# Side-chain replacements in a minibinder for a DUF1292 protein

The target is a DUF1292 domain-containing protein from an unclassified Ammoniphilus: MLIAQKQYEKMAEGGSRRLFDFEGYRLLDAVDSEDHQSYILIDYDEDHFHSITLKEAYGLVAIYLSVQNGDVFEQTILDAIEQVIEKKTT

The starting binder has 92 residues: QEKLIKVLIVDAYGNEEEIELPEEAYKKIADLLKKSVAELGKTTSPEAVVNVFDLAEDLADELLKNMPEKYKEIVSRNFLFQILELHKKKRQ

The two are predicted to dock like this:
Amino acid sequence: MLIAQKQYEKMAEGGSRRLFDFEGYRLLDAVDSEDHQSYILIDYDEDHFHSITLKEAYGLVAIYLSVQNGDVFEQTILDAIEQVIEKKTT
Amino acid sequence: QEKLIKVLIVDAYGNEEEIELPEEAYKKIADLLKKSVAELGKTTSPEAVVNVFDLAEDLADELLKNMPEKYKEIVSRNFLFQILELHKKKRQ
């Protein structure tokens, strides 16, 4: 779900951790001031923030690890990121 | 012989806690990830990508099944970070 920068800031008030960076995208694990956790996909090229589900974050991490291990092509994670942004993964 | 691995959990306030998880449970999850990615590597279809995401629930359920009850919430919240940290340490 596309979110405003102000909402991203609120969701990350308790801190954030970078899960991975890949070609202009960053996946974060963030907590708000009430200890509610969320996963945020940042698209630096479009200056967009996306709130994503645990299932979506898990799939992206799995694909990222396989790209890092040389088991799949880099285009695979770019395609998966696009599907998450367009909500084709439900 | 069941081998435990140490997992570092970080809460919202930056407090660190080490817990122990069965290594066999962690290895099964890693194997399921590898199988999911191998299936995805055979095709770029949206169906293959959906299959990886559908396995996420099975992997989370498997992890939580072997976990002491008092740690289930904390570990599920830190699961992805811990997998990535363990992967980095393996490659060093």
């Amino acid at each position: 779900m596309l979110i405003a920068q102000k909402q991203y800031e609120k969701m990350a008030e308790g801190g954030s951790r970078r899960l991975f960076d890949f070609e202009g995208y960053r996946l974060l694990d963030a907590v708000d001031s009430e200890d509610h956790q969320s996963y945020i996909l940042i698209d630096y090229d479009e200056d967009h923030f996306h709130s994503i589900t645990l299932k979506e974050a898990y799939g992206l991490v799995a694909i990222y690890l396989s790209v890092q291990n040389g088991d799949v092509f880099e285009q695979t994670i770019l395609d998966a990121i696009e599907q998450v942004i367009e909500k084709k993964t439900t | 012989q069941e081998k435990l691995i140490k997992v570092l959990i970080v809460d919202a306030y930056g407090n660190e806690e080490e817990i122990e998880l069965p290594e066999e449970a962690y290895k099964k999850i890693a194997d399921l990830l590898k199988k999911s990615v191998a299936e995805l590597g055979k095709t770029t279809s949206p169906e293959a990508v959906v299959n990886v995401f559908d396995l996420a629930e099975d992997l989370a359920d498997e992890l939580l099944k072997n976990m002491p009850e008092k740690y289930k919430e904390i570990v599920s919240r830190n699961f992805l970070f811990q997998i990535l940290e363990l992967h980095k340490k393996k490659r060093q």

The site combines a target helix, running from Leu54 to Asn69, with strands bearing Arg17, Leu19, Gln37 and Tyr39. The binder's third helix spans both, while its first two helices meet the helical side. Every structure and outcome here is a computer prediction, with nothing measured in the lab.

Each mutant is compared with the working design, the best so far, and its replacements carry forward only if it ranks higher.

## Pro46His + Leu80Tyr

What do rings at 46 and 80 do? The mutant ranks lower, with no reliable pose. Binder Pro46 only grazes the target, but Leu80 nestles among target Leu19, Tyr39, Ala57, Tyr58 and Val61. Tyrosine may be too bulky there, though histidine could share the blame.

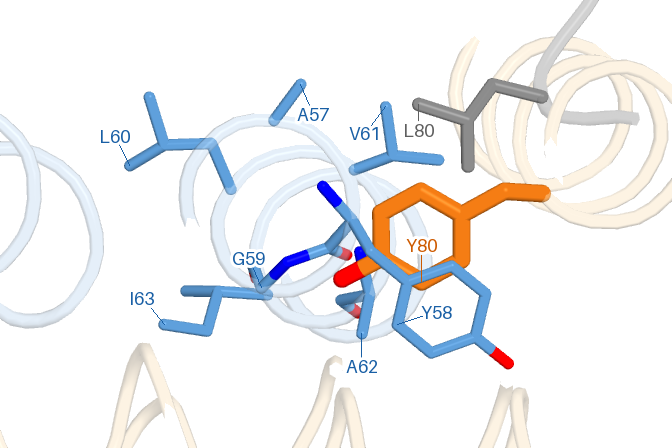
Leu80Tyr on the earlier pose near target Ala57, Tyr58 and Val61, with the old side chain gray, the new orange and target residues blue. These views use one predicted model apiece and draw its polar contacts as dashes; only those that persist from model to model count as bonds in the text.

## Arg77Ser

Can serine stand in for arginine in the third helix? This mutant ranks lower and cannot be placed confidently. Binder Arg77 makes a salt bridge and a hydrogen bond to target Asp35, links that serine is probably too short to keep.

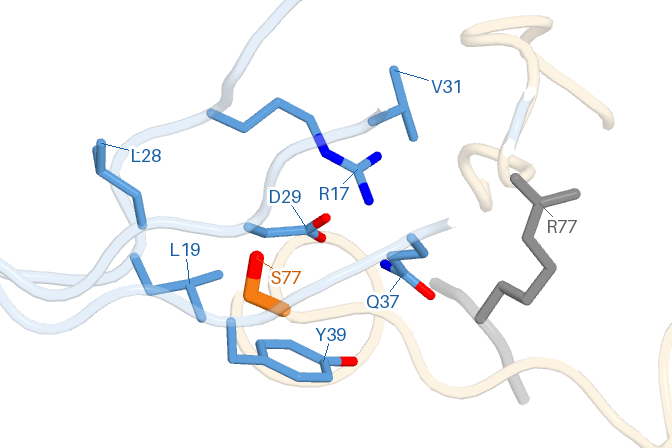
Arg77Ser on the earlier pose, near target Arg17, Gln37 and Tyr39.

## Ala12Tyr + His87Asn

How about a larger loop residue and a smaller helix residue? The pair ranks higher and becomes the working design. Binder Ala12 touches only target Asp35, whereas Tyr12 lies across Gly15 to Arg17 and Asp29 to Val31, hydrogen bonding to Arg17, Asp29 and Gln37. Binder Asn87 keeps histidine's contact with target Leu65. Tyrosine looks the likelier contributor, although neither replacement is tested alone.

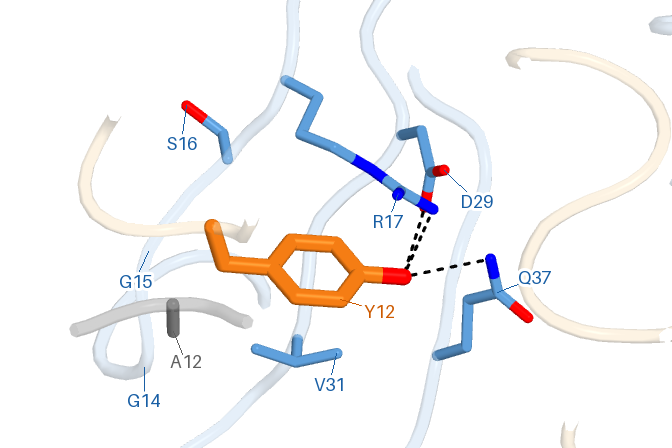
Ala12Tyr beside target Arg17, Asp29 and Gln37, with the old binder laid onto the new pose.

## Leu33Ala + Leu80Glu

What happens when two leucines give way to alanine and glutamate? The design ranks far lower, and its placement is uncertain. Binder Leu33 only brushes the target at this stage, so the likelier problem is burying a charge in Leu80's hydrophobic pocket.

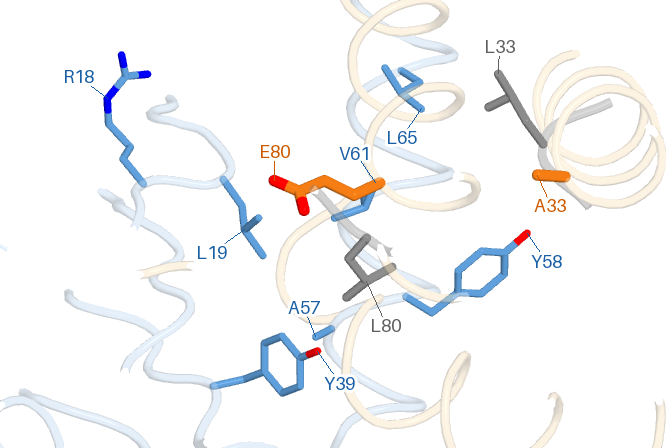
Leu33Ala + Leu80Glu on the earlier pose, with target Leu19, Tyr58 and Val61.

## Ser76Gly + Phe79Glu

And glycine with glutamate in the third helix? They rank far lower, leaving no trustworthy pose. Binder Ser76 has little target contact, while Phe79 rests on target Leu54 and Tyr58. Glutamate removes that greasy surface and glycine can loosen a helix, so either could be responsible.

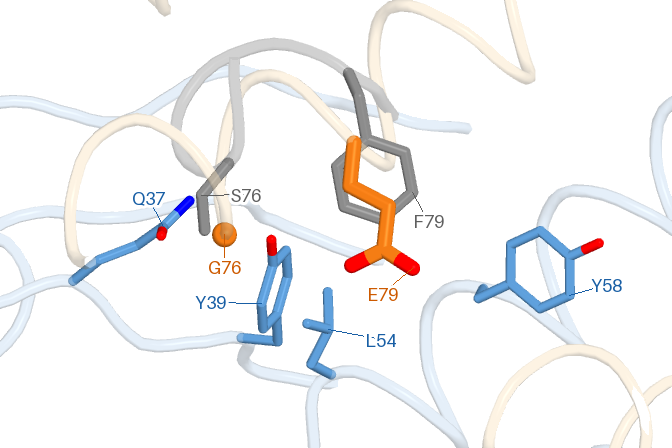
Ser76Gly + Phe79Glu near target Gln37, Tyr39, Leu54 and Tyr58.

## Ala60Ser

Does a hydroxyl in the second helix matter? The mutant ranks about level and is set aside. Binder Ala60 has no consistent target contact, and serine reaches target Tyr58 without evident benefit.

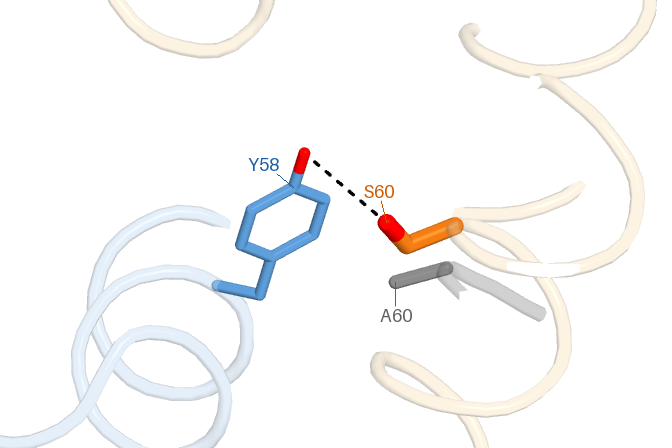
Ala60Ser beside target Tyr58.

## Arg77Lys + Leu84Arg

How do lysine at 77 and arginine at 84 fare? Far lower in rank, with no dependable pose. Lysine keeps the charge that binder Arg77 offers target Asp35. The harsher change is probably at binder Leu84, which packs against target Leu19, Val61, Tyr64 and Leu65, a poor home for a charge.

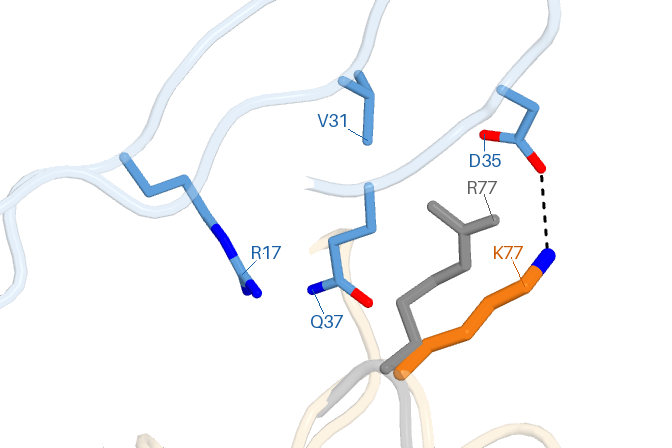
Arg77Lys near target Arg17, Asp35 and Gln37.

## Leu40Lys + Phe53Tyr

What about more polar residues in the first two helices? The rank barely moves, so the working design stays. Binder Lys40 loses leucine's contact with target Ile63. Binder Tyr53 gives up packing on target Gly59 and Val84, but hydrogen bonds to Glu56 and meets Lys88. These changes may offset each other.

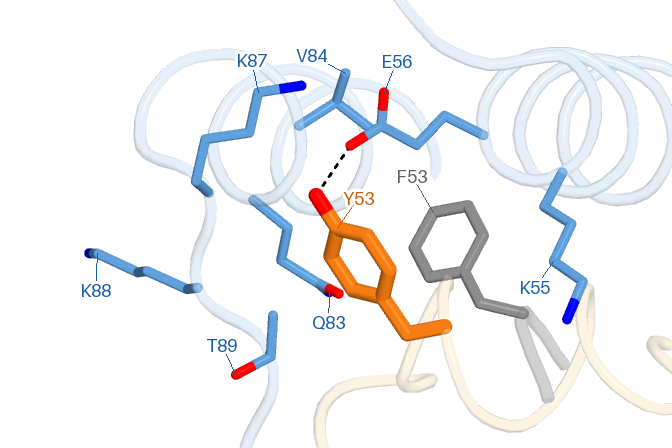
Phe53Tyr among target Glu56, Val84 and Lys88.

## Leu32Phe + Arg77Ser

How does serine at 77 do alongside phenylalanine at 32? The mutant ranks higher, and both replacements carry forward. Binder Phe32 packs against target Tyr58 and Ala62, where leucine made a backbone hydrogen bond to Tyr58. Binder Ser77 loses the Asp35 salt bridge, but keeps a backbone bond to target Arg17 and touches Gln37.

Serine alone ranked lower in the starting binder. Perhaps Phe32, or the previously added Tyr12, makes the salt bridge dispensable.

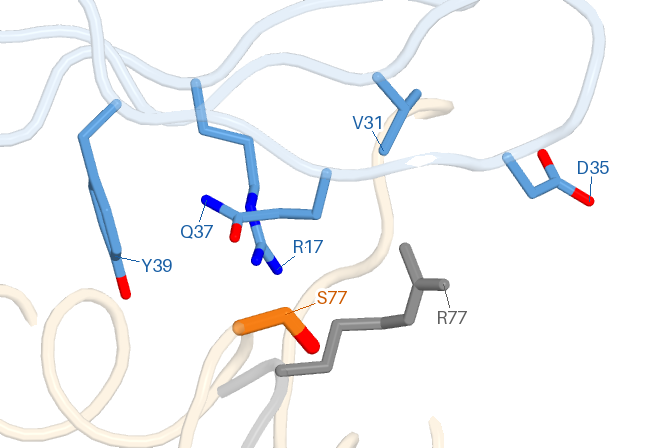
Arg77Ser near target Arg17, Asp35 and Gln37.

## Val37Ile + Phe53Tyr

What if tyrosine at 53 is paired with isoleucine at 37? This combination ranks far lower, and no pose is convincing. Binder Val37 touches target Asp71, and Phe53 now fits among target Glu56, Gly59, Leu60, Ala80, Val84 and Thr89. Tyrosine was tolerated earlier, so either this more enclosed setting leaves no room for its hydroxyl or isoleucine may be at fault.

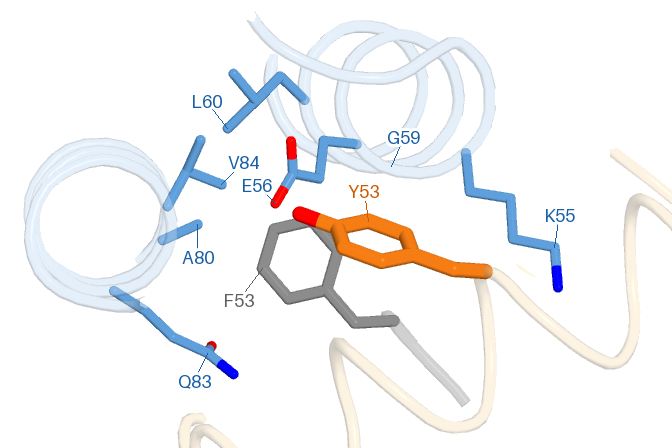
Phe53Tyr among target Gly59, Leu60, Ala80 and Val84.

## Ser36Phe + Phe81Tyr

What comes of aromatic replacements at 36 and 81? They rank far lower. Binder Phe36, like serine, only skims target Ala62. Binder Tyr81 keeps phenylalanine's contact with target Arg17 but loses Leu19, and some packing on the target helix disappears. The pair may nudge the binder out of position.

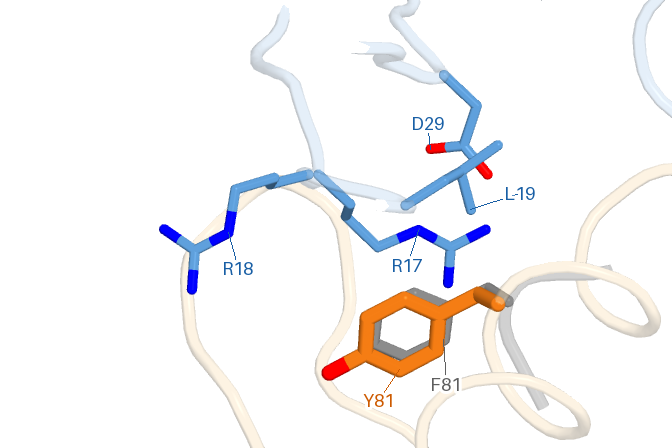
Phe81Tyr beside target Arg17 and Leu19.

## Tyr12Asp + Ser77Trp

What follows from aspartate at 12 and tryptophan at 77? The result ranks far lower. Binder Asp12 merely grazes target Arg18, abandoning tyrosine's broad patch. Binder Trp77 packs on target Arg17 and Asp29, but serine's backbone bond to Arg17 is gone, as is binder Phe32's contact with target Tyr58. Tryptophan apparently cannot make up for the missing loop ring.

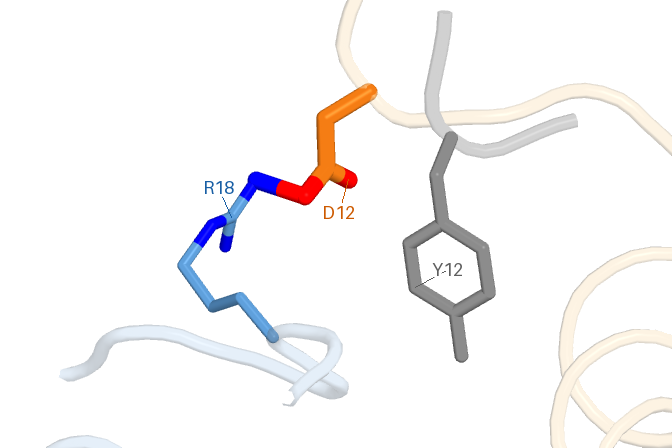
Tyr12Asp near target Arg18, with the old binder laid onto the new pose.

## Asn78Asp

Does a negative charge suit position 78? It ranks higher, giving a new working design. Binder Asn78's hydrogen bond to target Arg17 becomes a salt bridge, and neighboring backbone bonds rearrange. Aspartate is nearly the same shape as asparagine, so the gain plausibly comes from complementary charge.

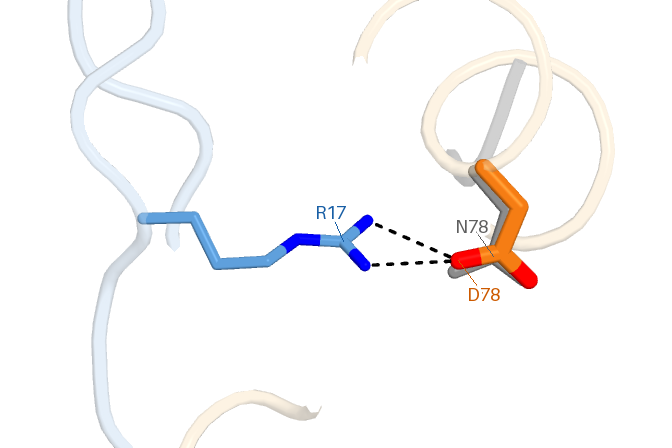
Asn78Asp beside target Arg17.

## Ala60Ser

What does serine at 60 do in this background? Now it ranks far lower. Binder Ala60 has come to rest on target Leu54. Serine keeps that contact and adds Tyr58, while binder Ser77 loses a backbone bond to target Tyr39. A hydroxyl that was harmless at an uncommitted position may be costly against a hydrophobic neighbor.

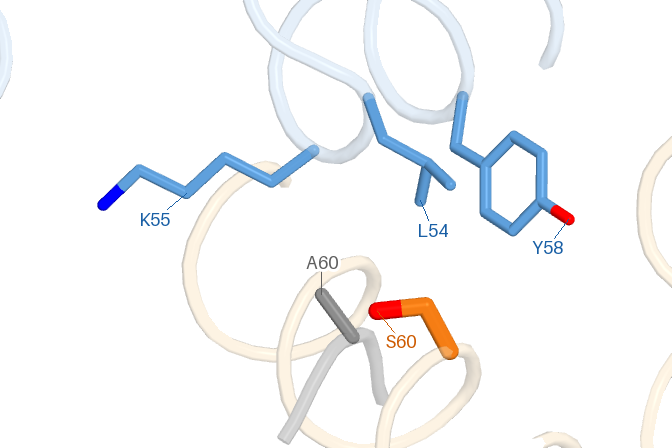
Ala60Ser beside target Leu54 and Tyr58.

## Arg91Ile

How does isoleucine fare near the binder's C-terminus? The mutant ranks far lower. Binder Arg91 lies against target Gln68, which the shorter isoleucine does not reliably reach. Binder Ser76 and Ser77 also lose contacts, but these changes hardly explain so large a drop.

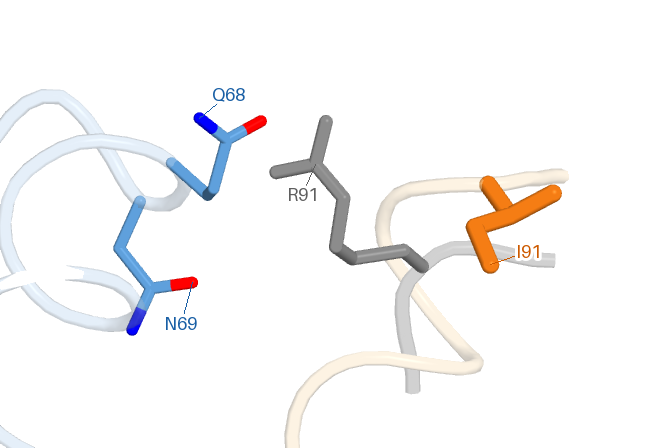
Arg91Ile near target Gln68 and Asn69.

## Leu84Ile

Are leucine and its isomer interchangeable at 84? Isoleucine ranks lower. It keeps leucine's contacts with target Leu19 and Val61 but loses Tyr64 and Leu65, suggesting that branching close to the backbone fills this pocket less well.

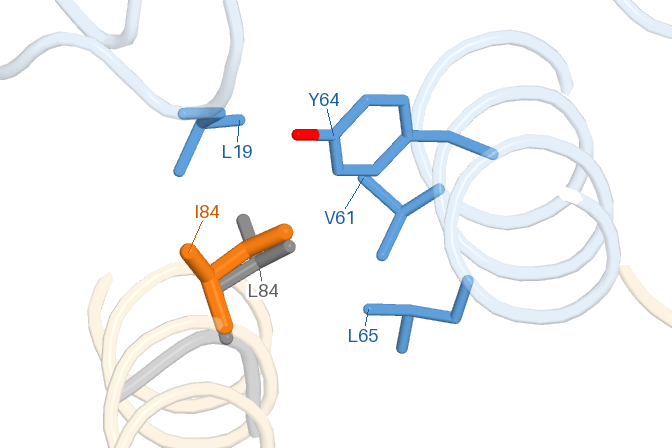
Leu84Ile among target Leu19, Val61, Tyr64 and Leu65.

## What this target wants

The best design carries Ala12Tyr + Leu32Phe + Arg77Ser + Asn78Asp + His87Asn. It ranks far higher than the start, and its interface is predicted with confidence.

Its sequence is: QEKLIKVLIVDYYGNEEEIELPEEAYKKIADFLKKSVAELGKTTSPEAVVNVFDLAEDLADELLKNMPEKYKEIVSSDFLFQILELNKKKRQ

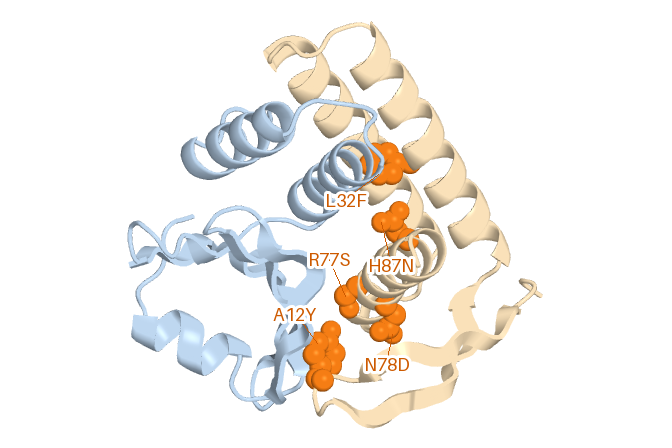
The final complex, with the target pale blue, the binder pale orange and side chains that differ from the start as orange spheres.

The predictions favor a hydrophobic center: leucines at binder positions 80 and 84 against target Leu19 and Val61, and phenylalanines at 32 and 53 along the target helix. On the strands, they favor binder Tyr12 lying over target Arg17 and Asp29, with binder Asp78 pairing with that arginine. Serine suits binder position 77 in this setting, and Ala60 and Arg91 are best kept.

They argue against charges at binder positions 79, 80 and 84, though that evidence comes from paired replacements. Even isoleucine at 84 or serine at 60 is disfavored in the final design, so a replacement that looks mild, or proved harmless earlier, needs checking against its current neighbors.